User: The target is acylphosphatase from Lactobacillales: MRAVTLKATGRVQGVGFRWATKVAADKCGVNGIVRNLMDGSVFIEAEGEDQRVQVFIDVVRQSPTDFGKVKHLEVHEVEPQNYHDFRITN

The starting nanobody, numbered sequentially along its chain, is: QVQLQESGGGLVQAGGSLKLSCTASGLTLSDYNMGWFRQIARKKREFVASITLIGGFTNYLDSVKGRFIISRDDAKNTLYLQMNSLKPEDTAVYYCAASKKAGFPTRPEDWDYWGQGTQVTVSS

Computed backbone of the complex, before any changes:
Amino acid sequence: MRAVTLKATGRVQGVGFRWATKVAADKCGVNGIVRNLMDGSVFIEAEGEDQRVQVFIDVVRQSPTDFGKVKHLEVHEVEPQNYHDFRITN
Amino acid sequence: QVQLQESGGGLVQAGGSLKLSCTASGLTLSDYNMGWFRQIARKKREFVASITLIGGFTNYLDSVKGRFIISRDDAKNTLYLQMNSLKPEDTAVYYCAASKKAGFPTRPEDWDYWGQGTQVTVSS
């Protein structure tokens, strides 16, 4: 079990990024949340099996949508929240 | 013993289509990241496309994006490359490859198993 938070900066709001992130999370089999932040960045919590979480991080880093661009991705290891799905929140 | 065997290469006119296949023995395709590389003459092998083990995410060389489609059929233990709108610069020997390296490996040294290659020739 591995849990991370991600903060994505760049062209990440208003471009379908949160939906694409949810699709990627579901494909990886990781749980958590994605939401916009007031500073124009996107915040993500993701937890699951170690390799699945790593693949998810790599997908987000390469930008999961053609219309967005992740210029910087902060990654922090955290304690699991025991999510049961992956949701977009506001 | 692991063996990757490409097929489906040949001569095709510019604008045409070709579908490459790669059949594996001695490994289960669904346990690996799978990919296609190509090589022109004596140049380095160039990454063309890959499909990840986890999630089935695809990655493409920019010059083939929108024209080439990688896919796999786990039941047949076979990897495919559908090549559409072919151009003379796509002429190369195409190689199938497999890797367990995490992430999105695009360098030839990140890939563990290689096929023998199949020639694709696109005429003007």

All structures and outcomes here come from computational predictions rather than measurements. What does the first trial, G55F in the binder's CDR2, do?

Advisor: It ranks far lower than the start, which remains the baseline. G55 only grazes target K27, and with phenylalanine there the binder has no reliable placement. The loop may need glycine's small size or backbone freedom.

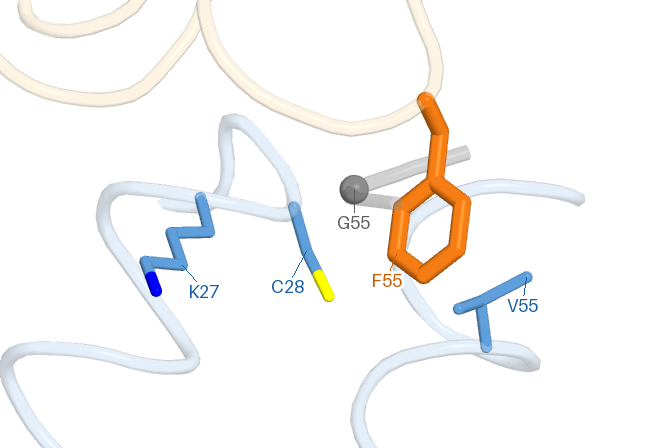
G55F near target K27, C28 and V55, with the old residue gray, the new one orange and target residues blue. The close-ups each come from a single predicted structure, whose polar contacts are dashed; the text goes by what most predictions agree on, which may be fewer bonds.

User: How about L53S, in the same loop?

Advisor: This swap ranks higher and becomes the baseline. Neither leucine nor the smaller, polar serine makes lasting contact with the target, so the contacts don't explain the gain.

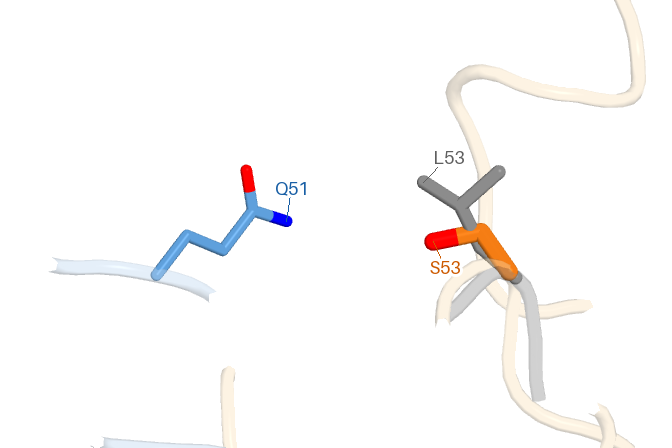
L53S, shown with target Q51.

User: And I54T next door?

Advisor: The design ranks far lower. Binder I54 nestles against target C28, Q51, R52 and V55, whereas the threonine variant finds no convincing pose. Threonine keeps the branching but is shorter and more polar, probably a poor match for the nonpolar surfaces of those residues.

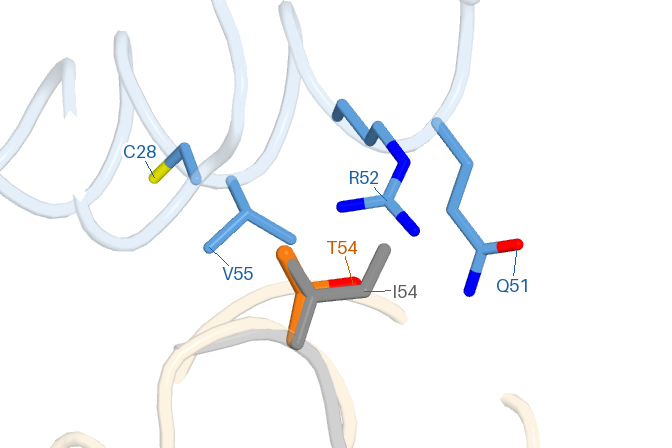
I54T beside target C28, Q51, R52 and V55.

User: What if N33T in CDR1 is combined with S53L?

Advisor: Together they rank lower, so S53 stays. Neither position holds a contact before or after, but the backbone of binder G103 loses its hydrogen bond to target D58. Undoing the helpful serine swap plausibly contributes, though the effect of N33T isn't isolated.

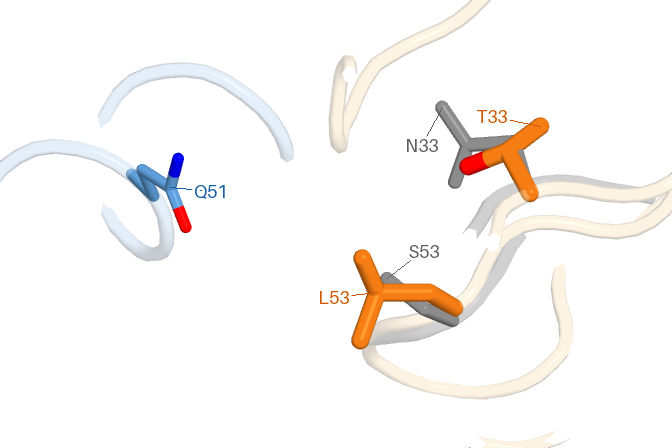
S53L and N33T, shown with target Q51.

User: How does I54L fare?

Advisor: Lower than the baseline. Leucine keeps isoleucine's packing against target R52 and V55 but gives up C28 and Q51. Since both side chains are hydrophobic and equal in size, shape seems to matter here too.

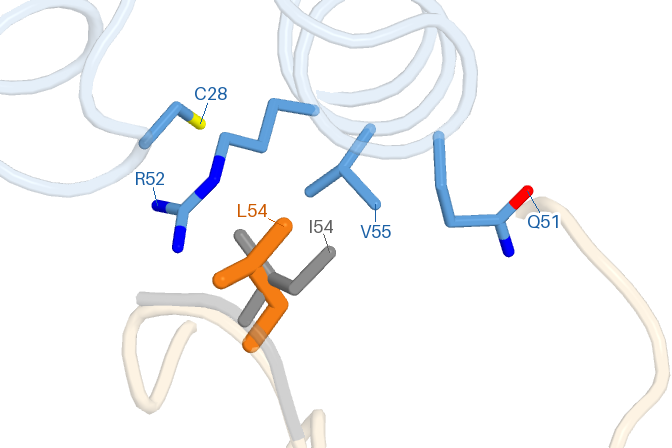
I54L with target C28, Q51, R52 and V55.

User: What happens with G55Y?

Advisor: It ranks far lower. Glycine's light touch on target K27 gives way to a complex that can't be modelled with confidence. Tyrosine behaves like phenylalanine, suggesting that this spot tolerates an aromatic ring poorly, with or without a hydroxyl.

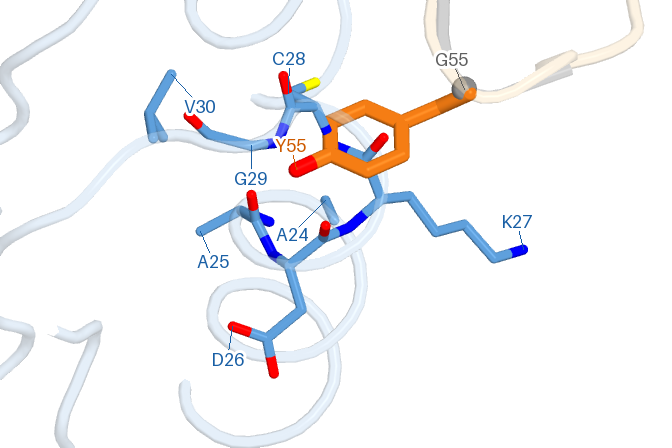
G55Y alongside the target stretch from A24 to V30.

User: What about F57E in CDR2 with A102Q in CDR3?

Advisor: That pair ranks far lower, with no dependable pose. In the baseline, binder F57 lies against target A24, K27, C28, V55 and V59, while A102 just brushes target Q54 and D58. Putting a carboxylate on a largely hydrophobic patch is the likelier problem, but the trial doesn't separate the swaps.

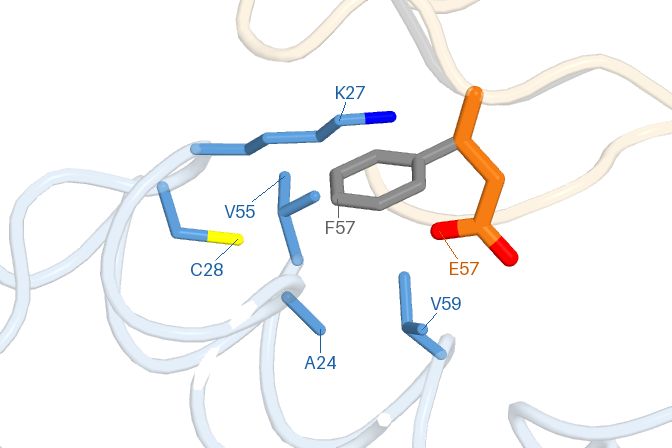
F57E with target A24, K27, C28, V55 and V59.

User: And F57Y together with F104L in CDR3?

Advisor: These also rank far lower, and the binder's placement becomes uncertain. Before the swaps, F57 covers its hydrophobic patch and F104 rests on target D58, V59 and Q62. Tyrosine's hydroxyl may be costly to bury, and leucine lacks the ring's broad face. Either or both could be responsible.

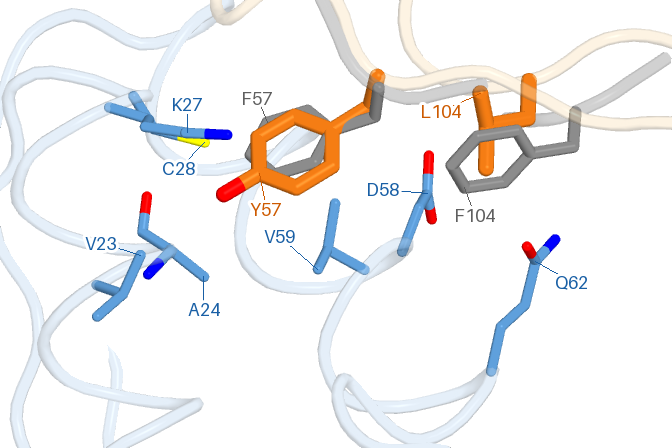
F57Y and F104L among target residues including A24, K27, D58 and Q62.

User: What does G103N do in CDR3?

Advisor: It ranks lower. The backbone of G103 hydrogen-bonds to target D58, but the variant sits in a different pose, with asparagine only skimming target N31 and D85. Glycine may permit a close approach that a side chain disturbs.

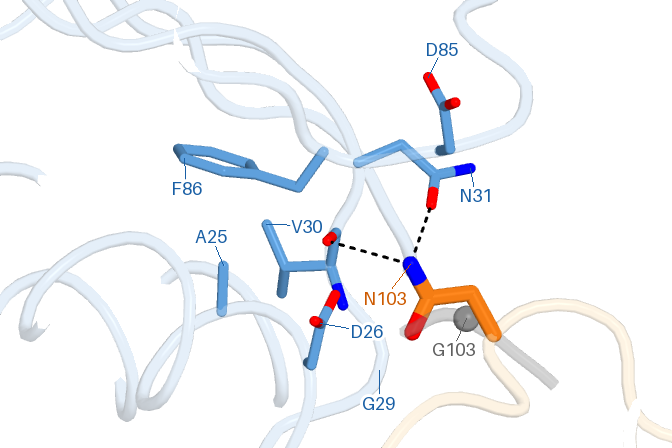
G103N with target residues including N31, D85 and F86.

User: Suppose CDR3 takes both A102D and R107D?

Advisor: The result ranks higher, and both swaps enter the baseline. Binder position 102 goes from lightly touching target Q54 and D58 to lightly touching Q51, V55 and D58. Position 107 has no stable contact either way. The loop becomes more negative, but these faint contacts don't reveal why that helps or which swap matters.

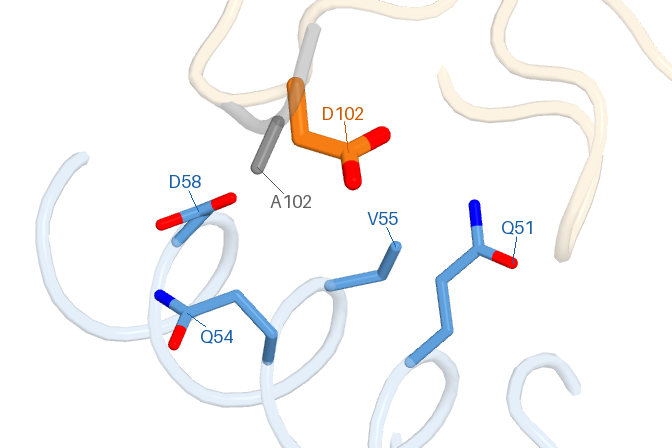
A102D near target Q51, Q54, V55 and D58.

User: How about D112K, further along CDR3?

Advisor: It ranks about level, so the baseline keeps D112. Neither residue engages the target steadily, which may be why the charge reversal matters little. Elsewhere, binder D102 comes close to the like-charged target D58, with no evident net cost.

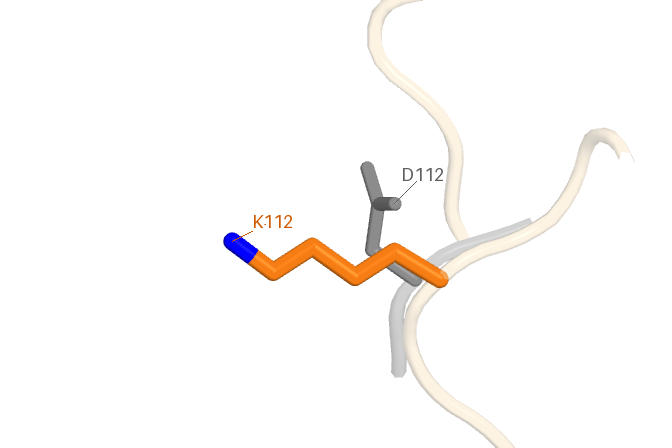
D112K, with no target residue near enough to draw.

User: What comes of P105I in that loop?

Advisor: This one ranks far higher and is the new baseline. Neither proline nor isoleucine keeps contact with the target, but their neighbors' contacts change. The backbones of binder K100 and D102 gain hydrogen bonds to target Q51, and D102 settles against target V55, while binder G103 loses its bond to target D58. Removing proline's backbone constraint plausibly lets the loop fit better.

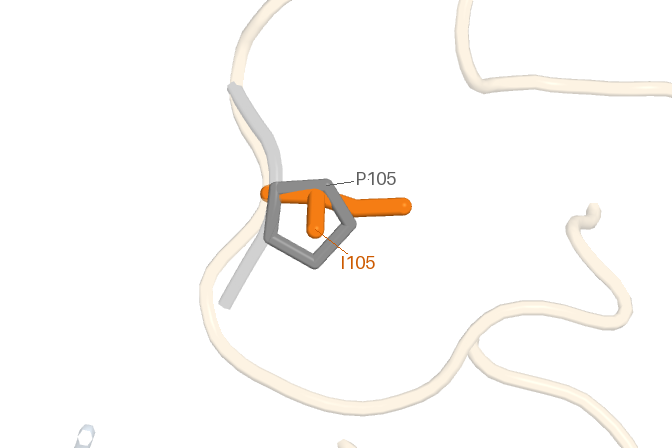
P105I, with no target residue within drawing range.

User: Back in CDR2, what about F57W?

Advisor: Tryptophan ranks lower. It retains phenylalanine's contacts with target A24, K27, C28 and V59 but loses V55. The larger ring apparently fits this patch less well.

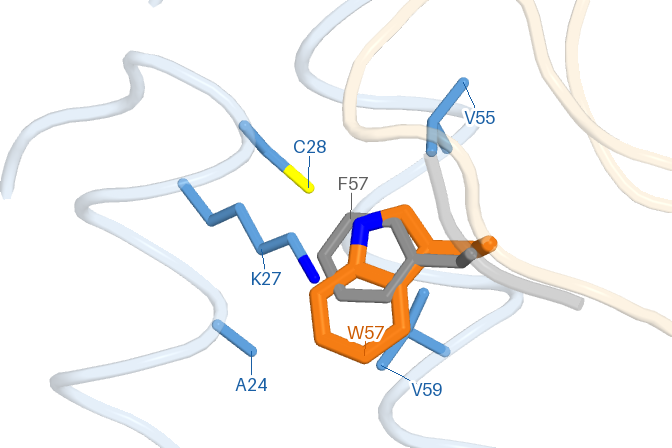
F57W beside target A24, K27, C28, V55 and V59.

User: And G103K?

Advisor: It ranks far lower. Glycine now grazes target V55 and D58, and lysine grazes only D58. Binder K100 also loses its backbone bond to target Q51, and D102 its packing on target V55. As with asparagine, adding a side chain seems to upset the loop's fit.

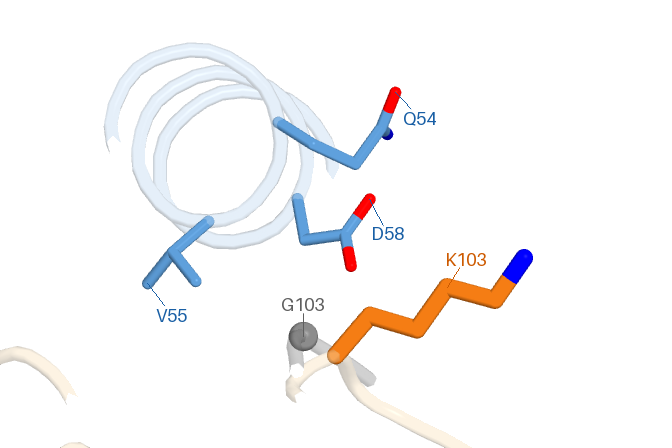
G103K near target Q54, V55 and D58.

User: What does N59D in CDR2 do alongside D102Y?

Advisor: The combination ranks far lower and yields no trustworthy pose. In the baseline, binder N59 hydrogen-bonds to target Q62, while D102 bonds through its backbone to target Q51 and leans on V55. Aspartate lacks asparagine's side-chain donor, and tyrosine could crowd CDR3, but their effects can't be told apart.

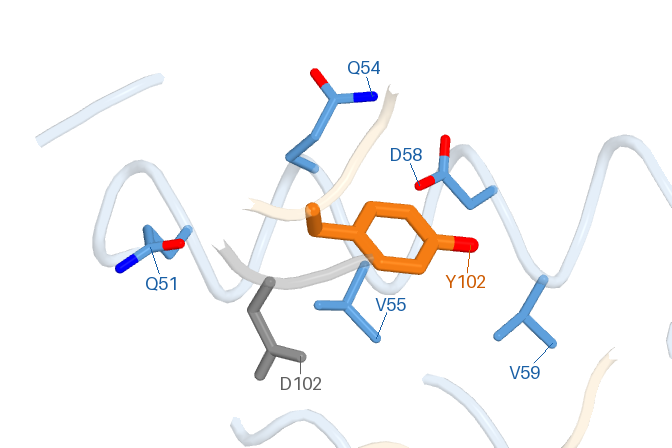
D102Y with target Q51, Q54, V55, D58 and V59.

User: How do I54L and G55Y behave together?

Advisor: They rank far lower. Binder I54's packing on target C28, Q51, R52 and V55 and G55's brush with target K27 give way to an unresolved placement. Each swap hurts alone in an earlier baseline, G55Y more severely, and the revised CDR3 doesn't rescue the pair.

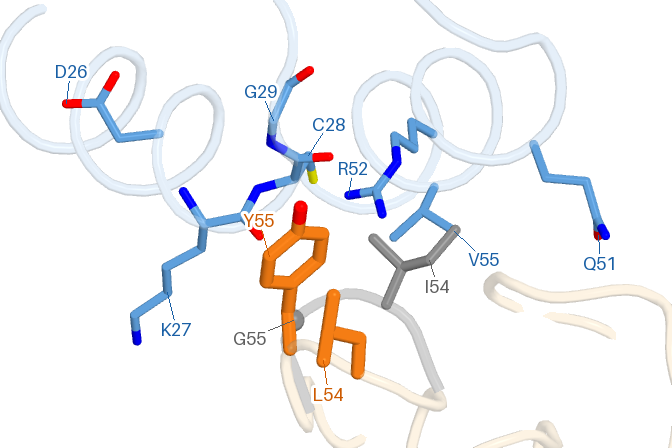
I54L and G55Y with target residues including K27, C28, R52 and V55.

User: Which design is best overall?

Advisor: The one carrying L53S, A102D, P105I and R107D, which ranks far higher than the start and has a confidently predicted interface: QVQLQESGGGLVQAGGSLKLSCTASGLTLSDYNMGWFRQIARKKREFVASITSIGGFTNYLDSVKGRFIISRDDAKNTLYLQMNSLKPEDTAVYYCAASKKDGFITDPEDWDYWGQGTQVTVSS

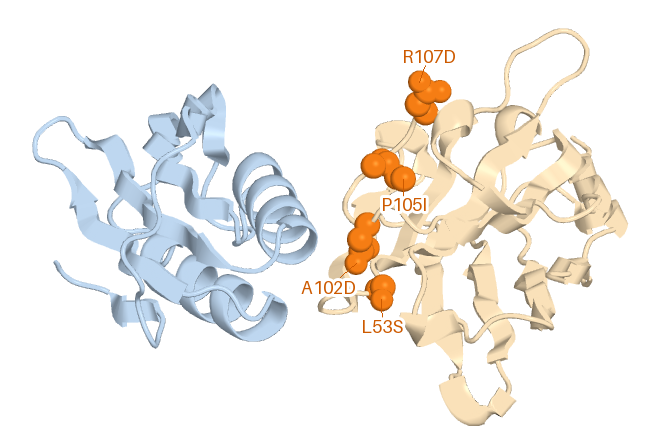
The whole final complex, with the target pale blue, the binder pale orange and side chains that differ from the start as orange spheres.

User: What does this target want from a binder?

Advisor: The predictions favor closely fitted hydrophobic side chains against its helices. Binder I54 meets target C28, Q51, R52 and V55; binder F57 covers target A24, K27, C28, V55 and V59; and binder F104 lies on target D58, V59 and Q62. Isoleucine at 54 and phenylalanine at 57 outrank even similar replacements, while the case for phenylalanine at 104 rests on its contacts and a paired swap.

Hydrogen bonds complete the modelled interface, from binder N59 to target Q62, from the K100 and D102 backbones to target Q51, and from the F104 backbone to target D58. With so much backbone involved, loop shape probably matters. The predictions favor serine at binder position 53 and isoleucine over proline at 105, though neither steadily touches the target, along with the aspartate pair at 102 and 107.

They disfavor aromatic rings in place of binder G55, asparagine or lysine in place of G103, threonine or leucine at 54, and tryptophan at 57. More polar residues at 57 also look risky, as do N59D and D102Y, though that evidence comes only from combined swaps.